# A minibinder against a methionine-rich patch on a cupin

A phenylalanine jutted from one of the target's helices, with methionines and prolines gathered around it. That largely nonpolar patch belonged to a quercetin dioxygenase-like cupin family protein, and facing it was a 64-residue minibinder with two helices.

Target sequence: MTGSATFAPFIENRETAPAYWQVDILWLVLADGNQTGNSFSLLEELCPKDSGPPPHTHTQTEIFYLLDGEITFLVDGKQIKAKAGSAVTVPPGVAHSFRVDSETCRVLNLYVPAGFERSIVELAEPAKHRTLPPKGLPMRGSMADAMKLFAEIGMKPVPGPDVLRPAADTRMDMSGGK

Starting binder: MKFTEEDLRREQERVDKLEERLERLEEEAKEGGSEAVEEEIEEVKEELEEARAKLFIMLLFLRR

Folding the sequences together gives this model.
Amino acid sequence: MTGSATFAPFIENRETAPAYWQVDILWLVLADGNQTGNSFSLLEELCPKDSGPPPHTHTQTEIFYLLDGEITFLVDGKQIKAKAGSAVTVPPGVAHSFRVDSETCRVLNLYVPAGFERSIVELAEPAKHRTLPPKGLPMRGSMADAMKLFAEIGMKPVPGPDVLRPAADTRMDMSGGK
Amino acid sequence: MKFTEEDLRREQERVDKLEERLERLEEEAKEGGSEAVEEEIEEVKEELEEARAKLFIMLLFLRR
């Protein structure tokens, strides 16, 4: 006996999904928490070479499924090179980051439960085109709003150097670091 | 909103200083700290958490 679904069936396509620009990434929202009763969210990202966040954790399980390109992940202190067809699973609370090695990559991101997508929908610029964003996009909103939202969705930085981006090699645009 | 290299450097420096302060306080607590030392540890931890969150967001938007 199957119980009733907690949400209605739906369909979304990358050509019609809500699209956002954040930093250097084109994000597509294929399923959000409102649609899934917060049970999961599914996004797609198109990323340029050298893209990727600093080390962090979040309370959601995250699965990266690479549709195209190559990425070096850092997961729980271990570097993992992934190519198209790879699935990289990050349990809740496990430190991770990545760096795109190919000229671009395209990745599906599954989050269980939902919530992460609020960092895109609420903070990112609605995309004017389904292509990579222009360079130099400013952050939308205030720092205080962003910090509050990241706390609400359970995202936390991991202290320490970004191993995938050593200071001498990263040239973090405006690094004034040691 | 935009962040400058100086903003990033200042926030990184603030994080570094708070980490150094916390380390000293935790050593003092191990050597027979006081209620005042324990209270300061908690205050520094809260400030450090905030500073790290701010730095992370800056790094996200200044990475490229």

Nothing was measured in a lab: every structure and every outcome came from computer prediction.

The phenylalanine was the target's Phe150. The binder's second helix laid Phe56, Ile57 and Leu60 against it, while the binder's N-terminus ran beside the target's Met139. Each round made substitutions in the binder and was compared with the best design so far.

## The helix face over Phe150

Round 1 tried Phe3→Tyr/Arg9→Gln/Ile57→Leu/Met58→Arg, and computed binding went down. Tyr3 kept the target's Met143 but lost Met139. Leu57 met the same partners as isoleucine, Arg58 only grazed the target, and position 9 had no steady contact. Weaker packing at the N-terminus may have contributed, but no single substitution could be blamed.

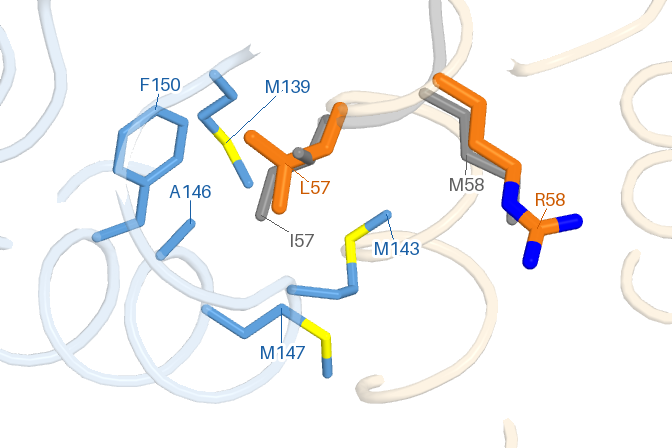
Ile57→Leu and Met58→Arg near the target's Met143, Met147 and Phe150, with old side chains gray, new ones orange and target residues blue. These views use one predicted model apiece and draw its polar contacts as dashes; only those that persist from model to model count as bonds in the text.

In round 2, Ala53→Met was predicted to boost binding. Alanine had scarcely reached the target's Met147 and Pro157, whereas methionine packed against both and against Phe150. Its long, flexible, nonpolar side chain probably filled space that a methyl group had left empty. This became the best design so far, and Met53 was carried forward.

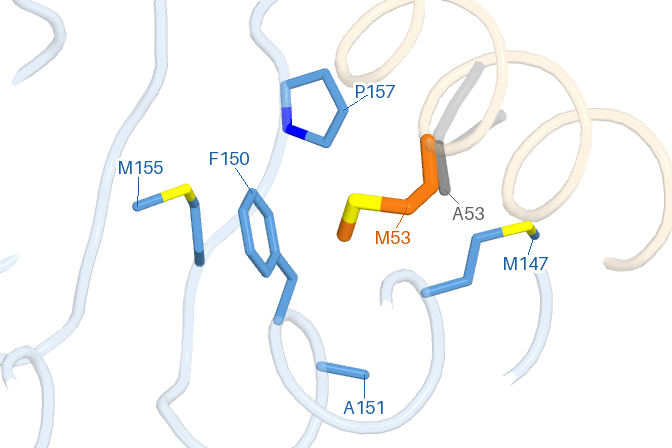
Ala53→Met among the target's Met147, Phe150, Met155 and Pro157.

With Glu50→Val/Ile57→Thr/Phe61→Leu/Arg64→His in round 3, computed binding went down. Val50 drew back from the target's Met147, the smaller, more polar Thr57 lost Ala146, and His64 gave up arginine's salt bridge to Asp24. Leu61 gained the target's Phe150, but the binder's Met53 and Phe56 lost it. The cost may have been spread over several positions.

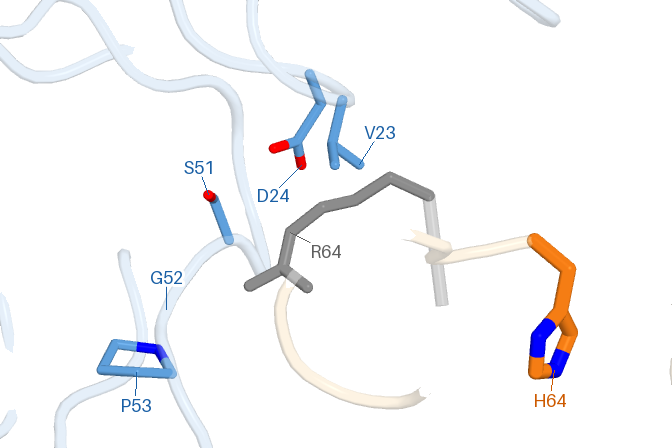
Arg64→His beside the target's Val23, Asp24, Ser51 and Gly52.

Round 4, Phe56→Gln/Ile57→Lys/Met58→Leu/Leu60→Ala, was predicted to diminish binding sharply. The binder could no longer be placed reliably, so there were no new contacts to interpret. Phe56, Ile57 and Leu60 had all rested on the target's Phe150. Making them polar, charged and small, respectively, probably dismantled the hydrophobic center of the interface.

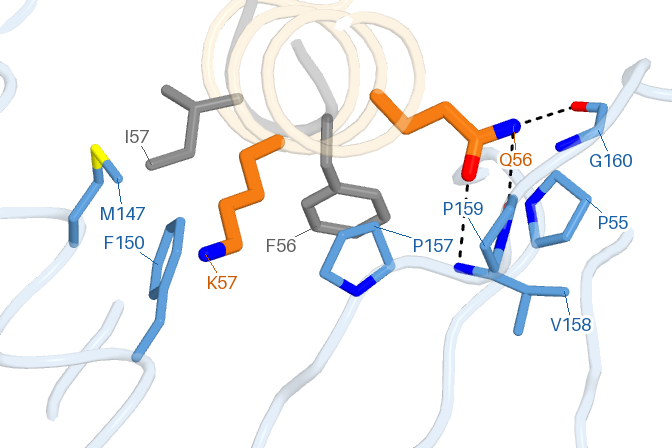
Phe56→Gln and Ile57→Lys, drawn with the target's Met147, Phe150 and Pro157.

## The chain ends and the proline loop

Met1→Val, in round 5, left computed binding about level, and methionine stayed. Valine lost the packing on the target's Met139 and Met143 but kept the backbone hydrogen bond to Met139. That bond needed no particular side chain, which may explain the tolerance.

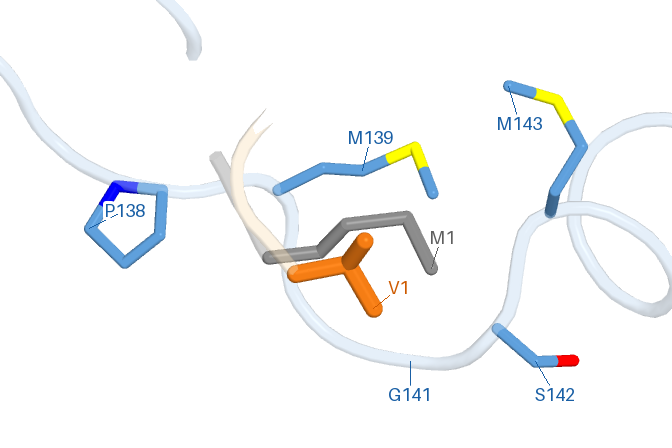
Met1→Val beside the target's Met139, Ser142 and Met143.

Round 6 brought Leu59→Arg and no clear change in computed binding. Leucine had packed on the target's Pro54, while arginine formed a salt bridge with Asp169 instead. The nonpolar contact and the charge pair seemed a roughly even trade, and the substitution was not kept.

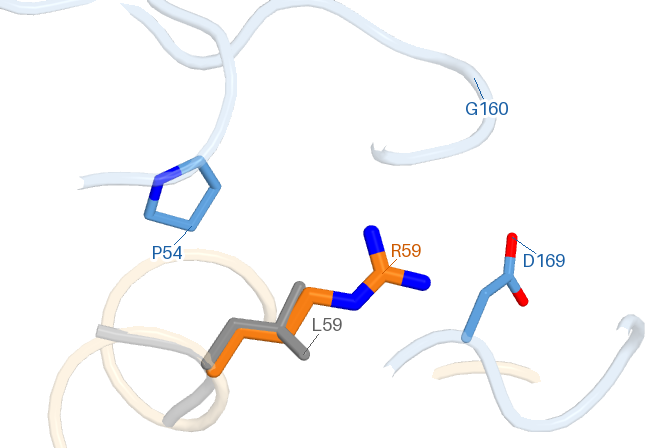
Leu59→Arg with the target's Pro54, Gly160 and Asp169.

Computed binding also held steady for Arg63→Gly in round 7. Arg63 had made a salt bridge to the target's Asp162 in the starting design, but by now had no steady partner, so there was apparently little to lose. Glycine just brushed the target's Val23. The best design so far stood.

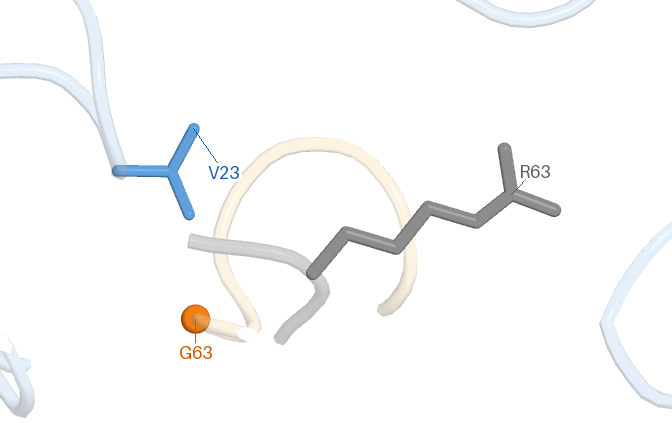
Arg63→Gly near the target's Val23, with the old binder overlaid on the new pose.

In round 8, Met1→Thr was predicted to leave binding much as it was. Like valine, threonine lost methionine's packing and preserved the backbone bond to the target's Met139. It added a hydrogen bond to the backbone of the target's Gly141, with no evident benefit, and was set aside.

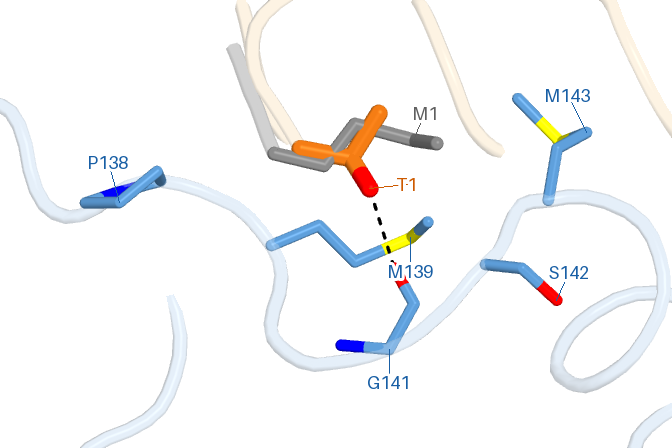
Met1→Thr next to the target's Met139, Gly141 and Met143.

Round 9 tested Phe61→Leu alone, and computed binding hardly moved. The ring had touched the target's Gln22, Val23 and Met139, while leucine retained only Met139. A smaller nonpolar residue seemed sufficient here, suggesting that this substitution did not by itself explain round 3. Phenylalanine remained.

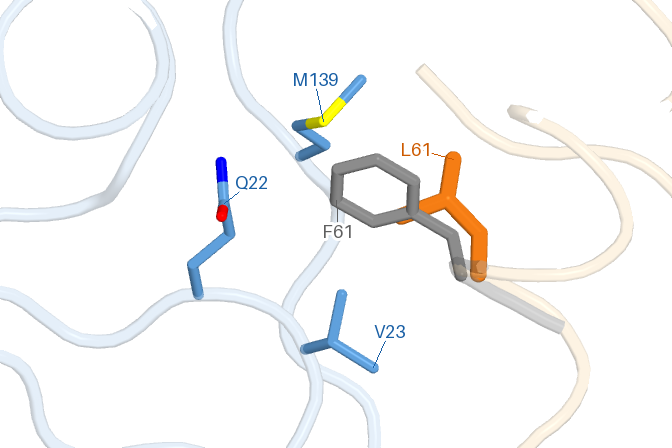
Phe61→Leu facing the target's Gln22, Val23 and Met139.

## The second helix and the target's tail

Computed binding went down in round 10, with Glu19→Pro/Leu59→Phe/Leu60→Val/Phe61→Leu. The pose shifted, bringing Phe59 against the target's Met172 and Pro19 against Gly176, both in its C-terminal tail. Meanwhile, the shorter Val60 lost the target's Pro53, Pro54 and Phe150. The tail contacts may have been poor compensation, and proline could also have strained the binder's first helix.

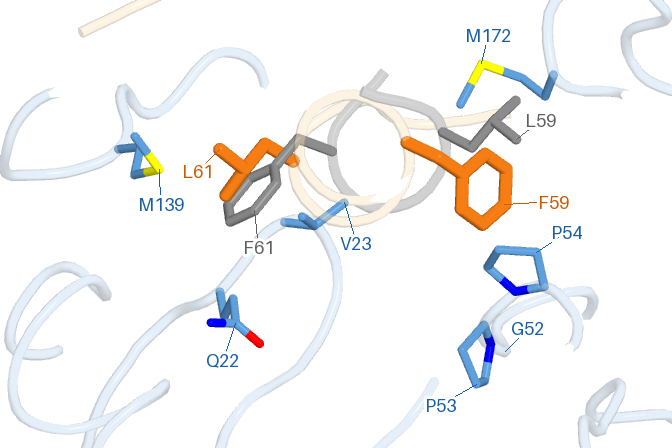
Phe61→Leu and Leu59→Phe with the target's Val23, Pro53, Pro54, Met139 and Met172.

Round 11 combined Met1→Lys/Glu50→Leu/Ile57→Met/Leu60→Glu and was predicted to diminish binding. Lys1 kept the backbone bond, and Leu50 still touched the target's Met147. However, Met57 lost the target's Ala146 and Met147, and both Glu60 and the binder's Phe56 came away from Phe150. A carboxylate against nonpolar prolines was a plausible liability, though it was not tested separately.

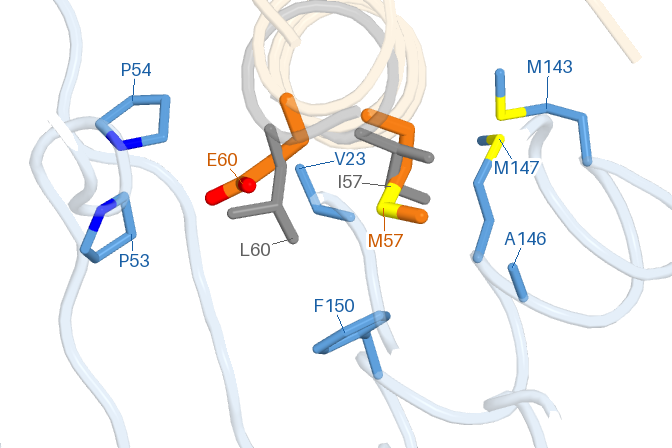
Ile57→Met and Leu60→Glu near the target's Pro53, Pro54, Met143 and Phe150.

For Glu19→Ile/Glu50→Lys/Phe56→Leu/Leu59→Phe, in round 12, computed binding was essentially unchanged, and nothing was adopted. Leu56 lost the target's His56 and Met155 but held Pro54, Phe150 and Pro157. Lys50 still packed on the target's Met147 despite the reversed charge. The pose shifted, with Ile19 and Phe59 meeting the target's tail. In this combination, at least, position 56 did not need an aromatic ring.

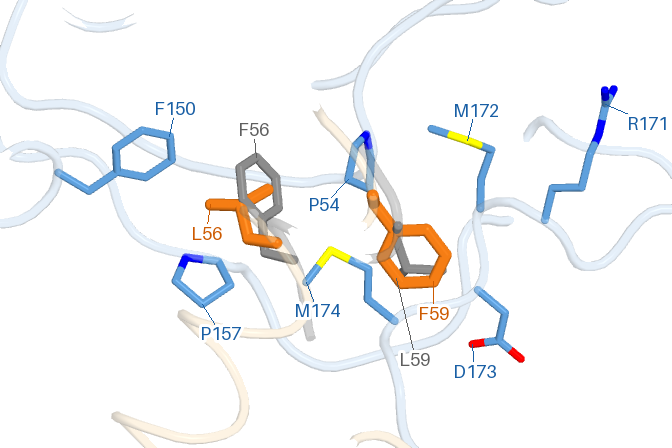
Phe56→Leu and Leu59→Phe with the target's Pro54, Phe150, Pro157, Met172 and Met174.

Round 13 made Met1→Ile/Arg52→Gly/Ile57→Leu/Leu60→Gly, and computed binding went down steeply. Ile1 and Leu57 preserved their predecessors' contacts. Gly52 lost the target's Pro159, and Gly60 lost Pro53, Pro54 and Phe150. The glycines were the likeliest cause, since glycine both removes packing and tends to destabilize a helix.

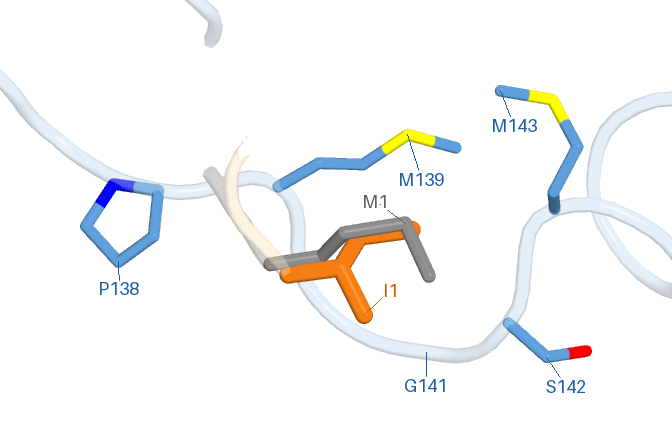
Met1→Ile beside the target's Met139, Ser142 and Met143.

## The flanks of the contact helix

Lys54→Arg, in round 14, had no appreciable effect on computed binding and was not retained. Both residues lay against the target's Met143 and Met147, presumably using their hydrocarbon stems, so the type of charged tip seemed to matter little.

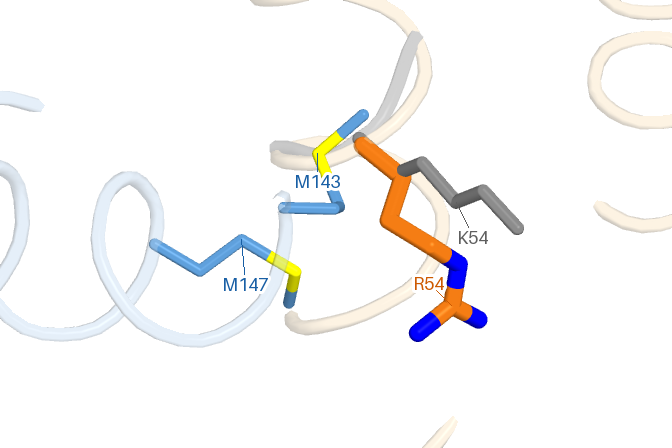
Lys54→Arg against the target's Met143 and Met147.

Round 15 joined Lys54→Arg/Leu59→Arg/Phe61→Trp/Arg63→Gly, and computed binding went up. Trp61 kept the target's Gln22, Val23 and Met139, and its larger ring also reached Leu123. Arg54 held the same methionines, Arg59 packed on the target's Pro54 without the earlier salt bridge, and Gly63 skimmed Val23. Those three substitutions had each been neutral alone, making tryptophan an attractive explanation. It was never isolated, however, and the gain may have needed the combination. All four entered the new best design so far.

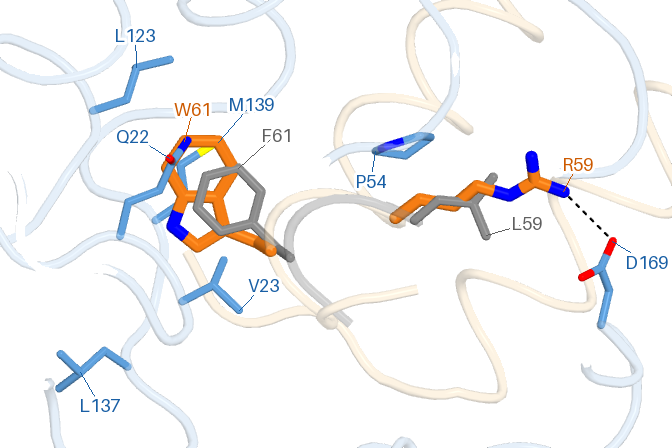
Phe61→Trp and Leu59→Arg with the target's Gln22, Val23, Pro54, Leu123 and Met139.

In round 16, Arg64→Leu was predicted neither to boost nor to diminish binding. Arginine had by then moved to hydrogen-bond with the backbone of the target's Asp169, whereas leucine only grazed Pro54. Such changeable partners suggested a mobile chain end that contributed little. Arg64 stayed.

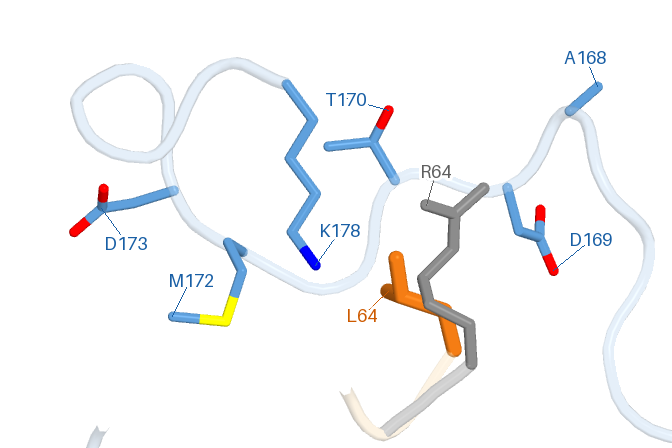
Arg64→Leu near the target's Ala168, Asp169 and Thr170.

Round 17 tried Glu40→Ala, and computed binding stayed about the same. Neither side chain had a steady contact with the target, and both suit a helix, so the result was unsurprising. The substitution was not kept.

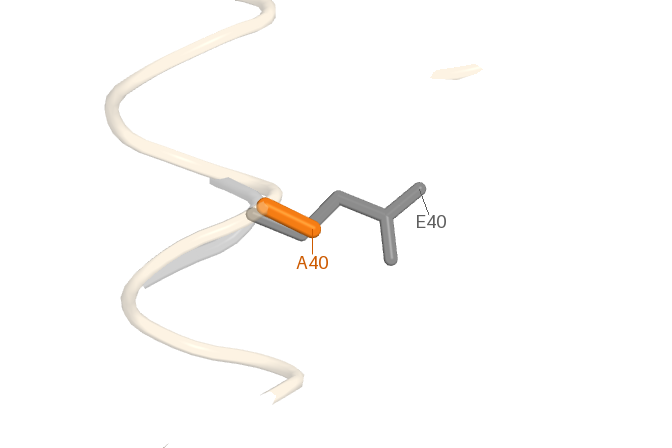
Glu40→Ala, with no target residue close enough to be drawn.

## What the target wants

The overall best was the design from round 15, carrying Ala53→Met/Lys54→Arg/Leu59→Arg/Phe61→Trp/Arg63→Gly. Its interface was modelled with confidence, and it was predicted to bind better than the starting design.

Final binder: MKFTEEDLRREQERVDKLEERLERLEEEAKEGGSEAVEEEIEEVKEELEEARMRLFIMRLWLGR

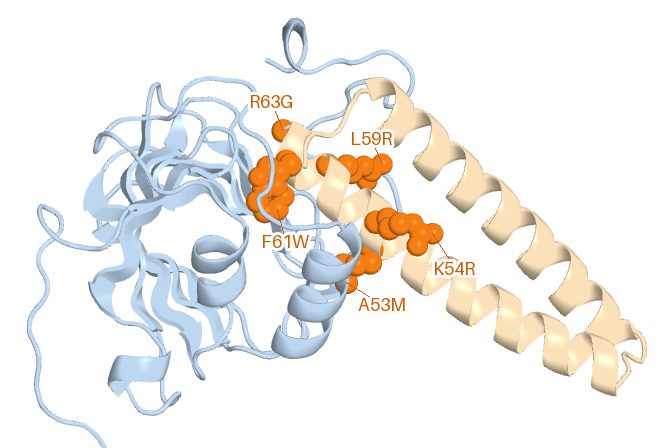
The whole final complex, with the target pale blue, the binder pale orange and side chains that differ from the start as orange spheres.

The predictions favored a continuous hydrophobic helix face around the target's Phe150, carried by binder positions 53, 56, 57 and 60. Position 53 did better with methionine than alanine, the only gain traced to a single substitution. Position 56 suited a bulky nonpolar residue, phenylalanine or perhaps leucine. Ile57 and Leu60 looked worth preserving: every design that replaced either had lower computed binding, although always with other substitutions present.

Beside that face, position 61 accepted leucine or phenylalanine, and the best design placed tryptophan there, toward the target's Leu123 and Met139. Binder positions 1, 54, 59, 63 and 64 were more forgiving, and a new salt bridge or hydrogen bond at the margins brought no predicted gain by itself. Above all, the predictions argued against small, polar or charged residues in the central face, and against glycine or proline within the helices.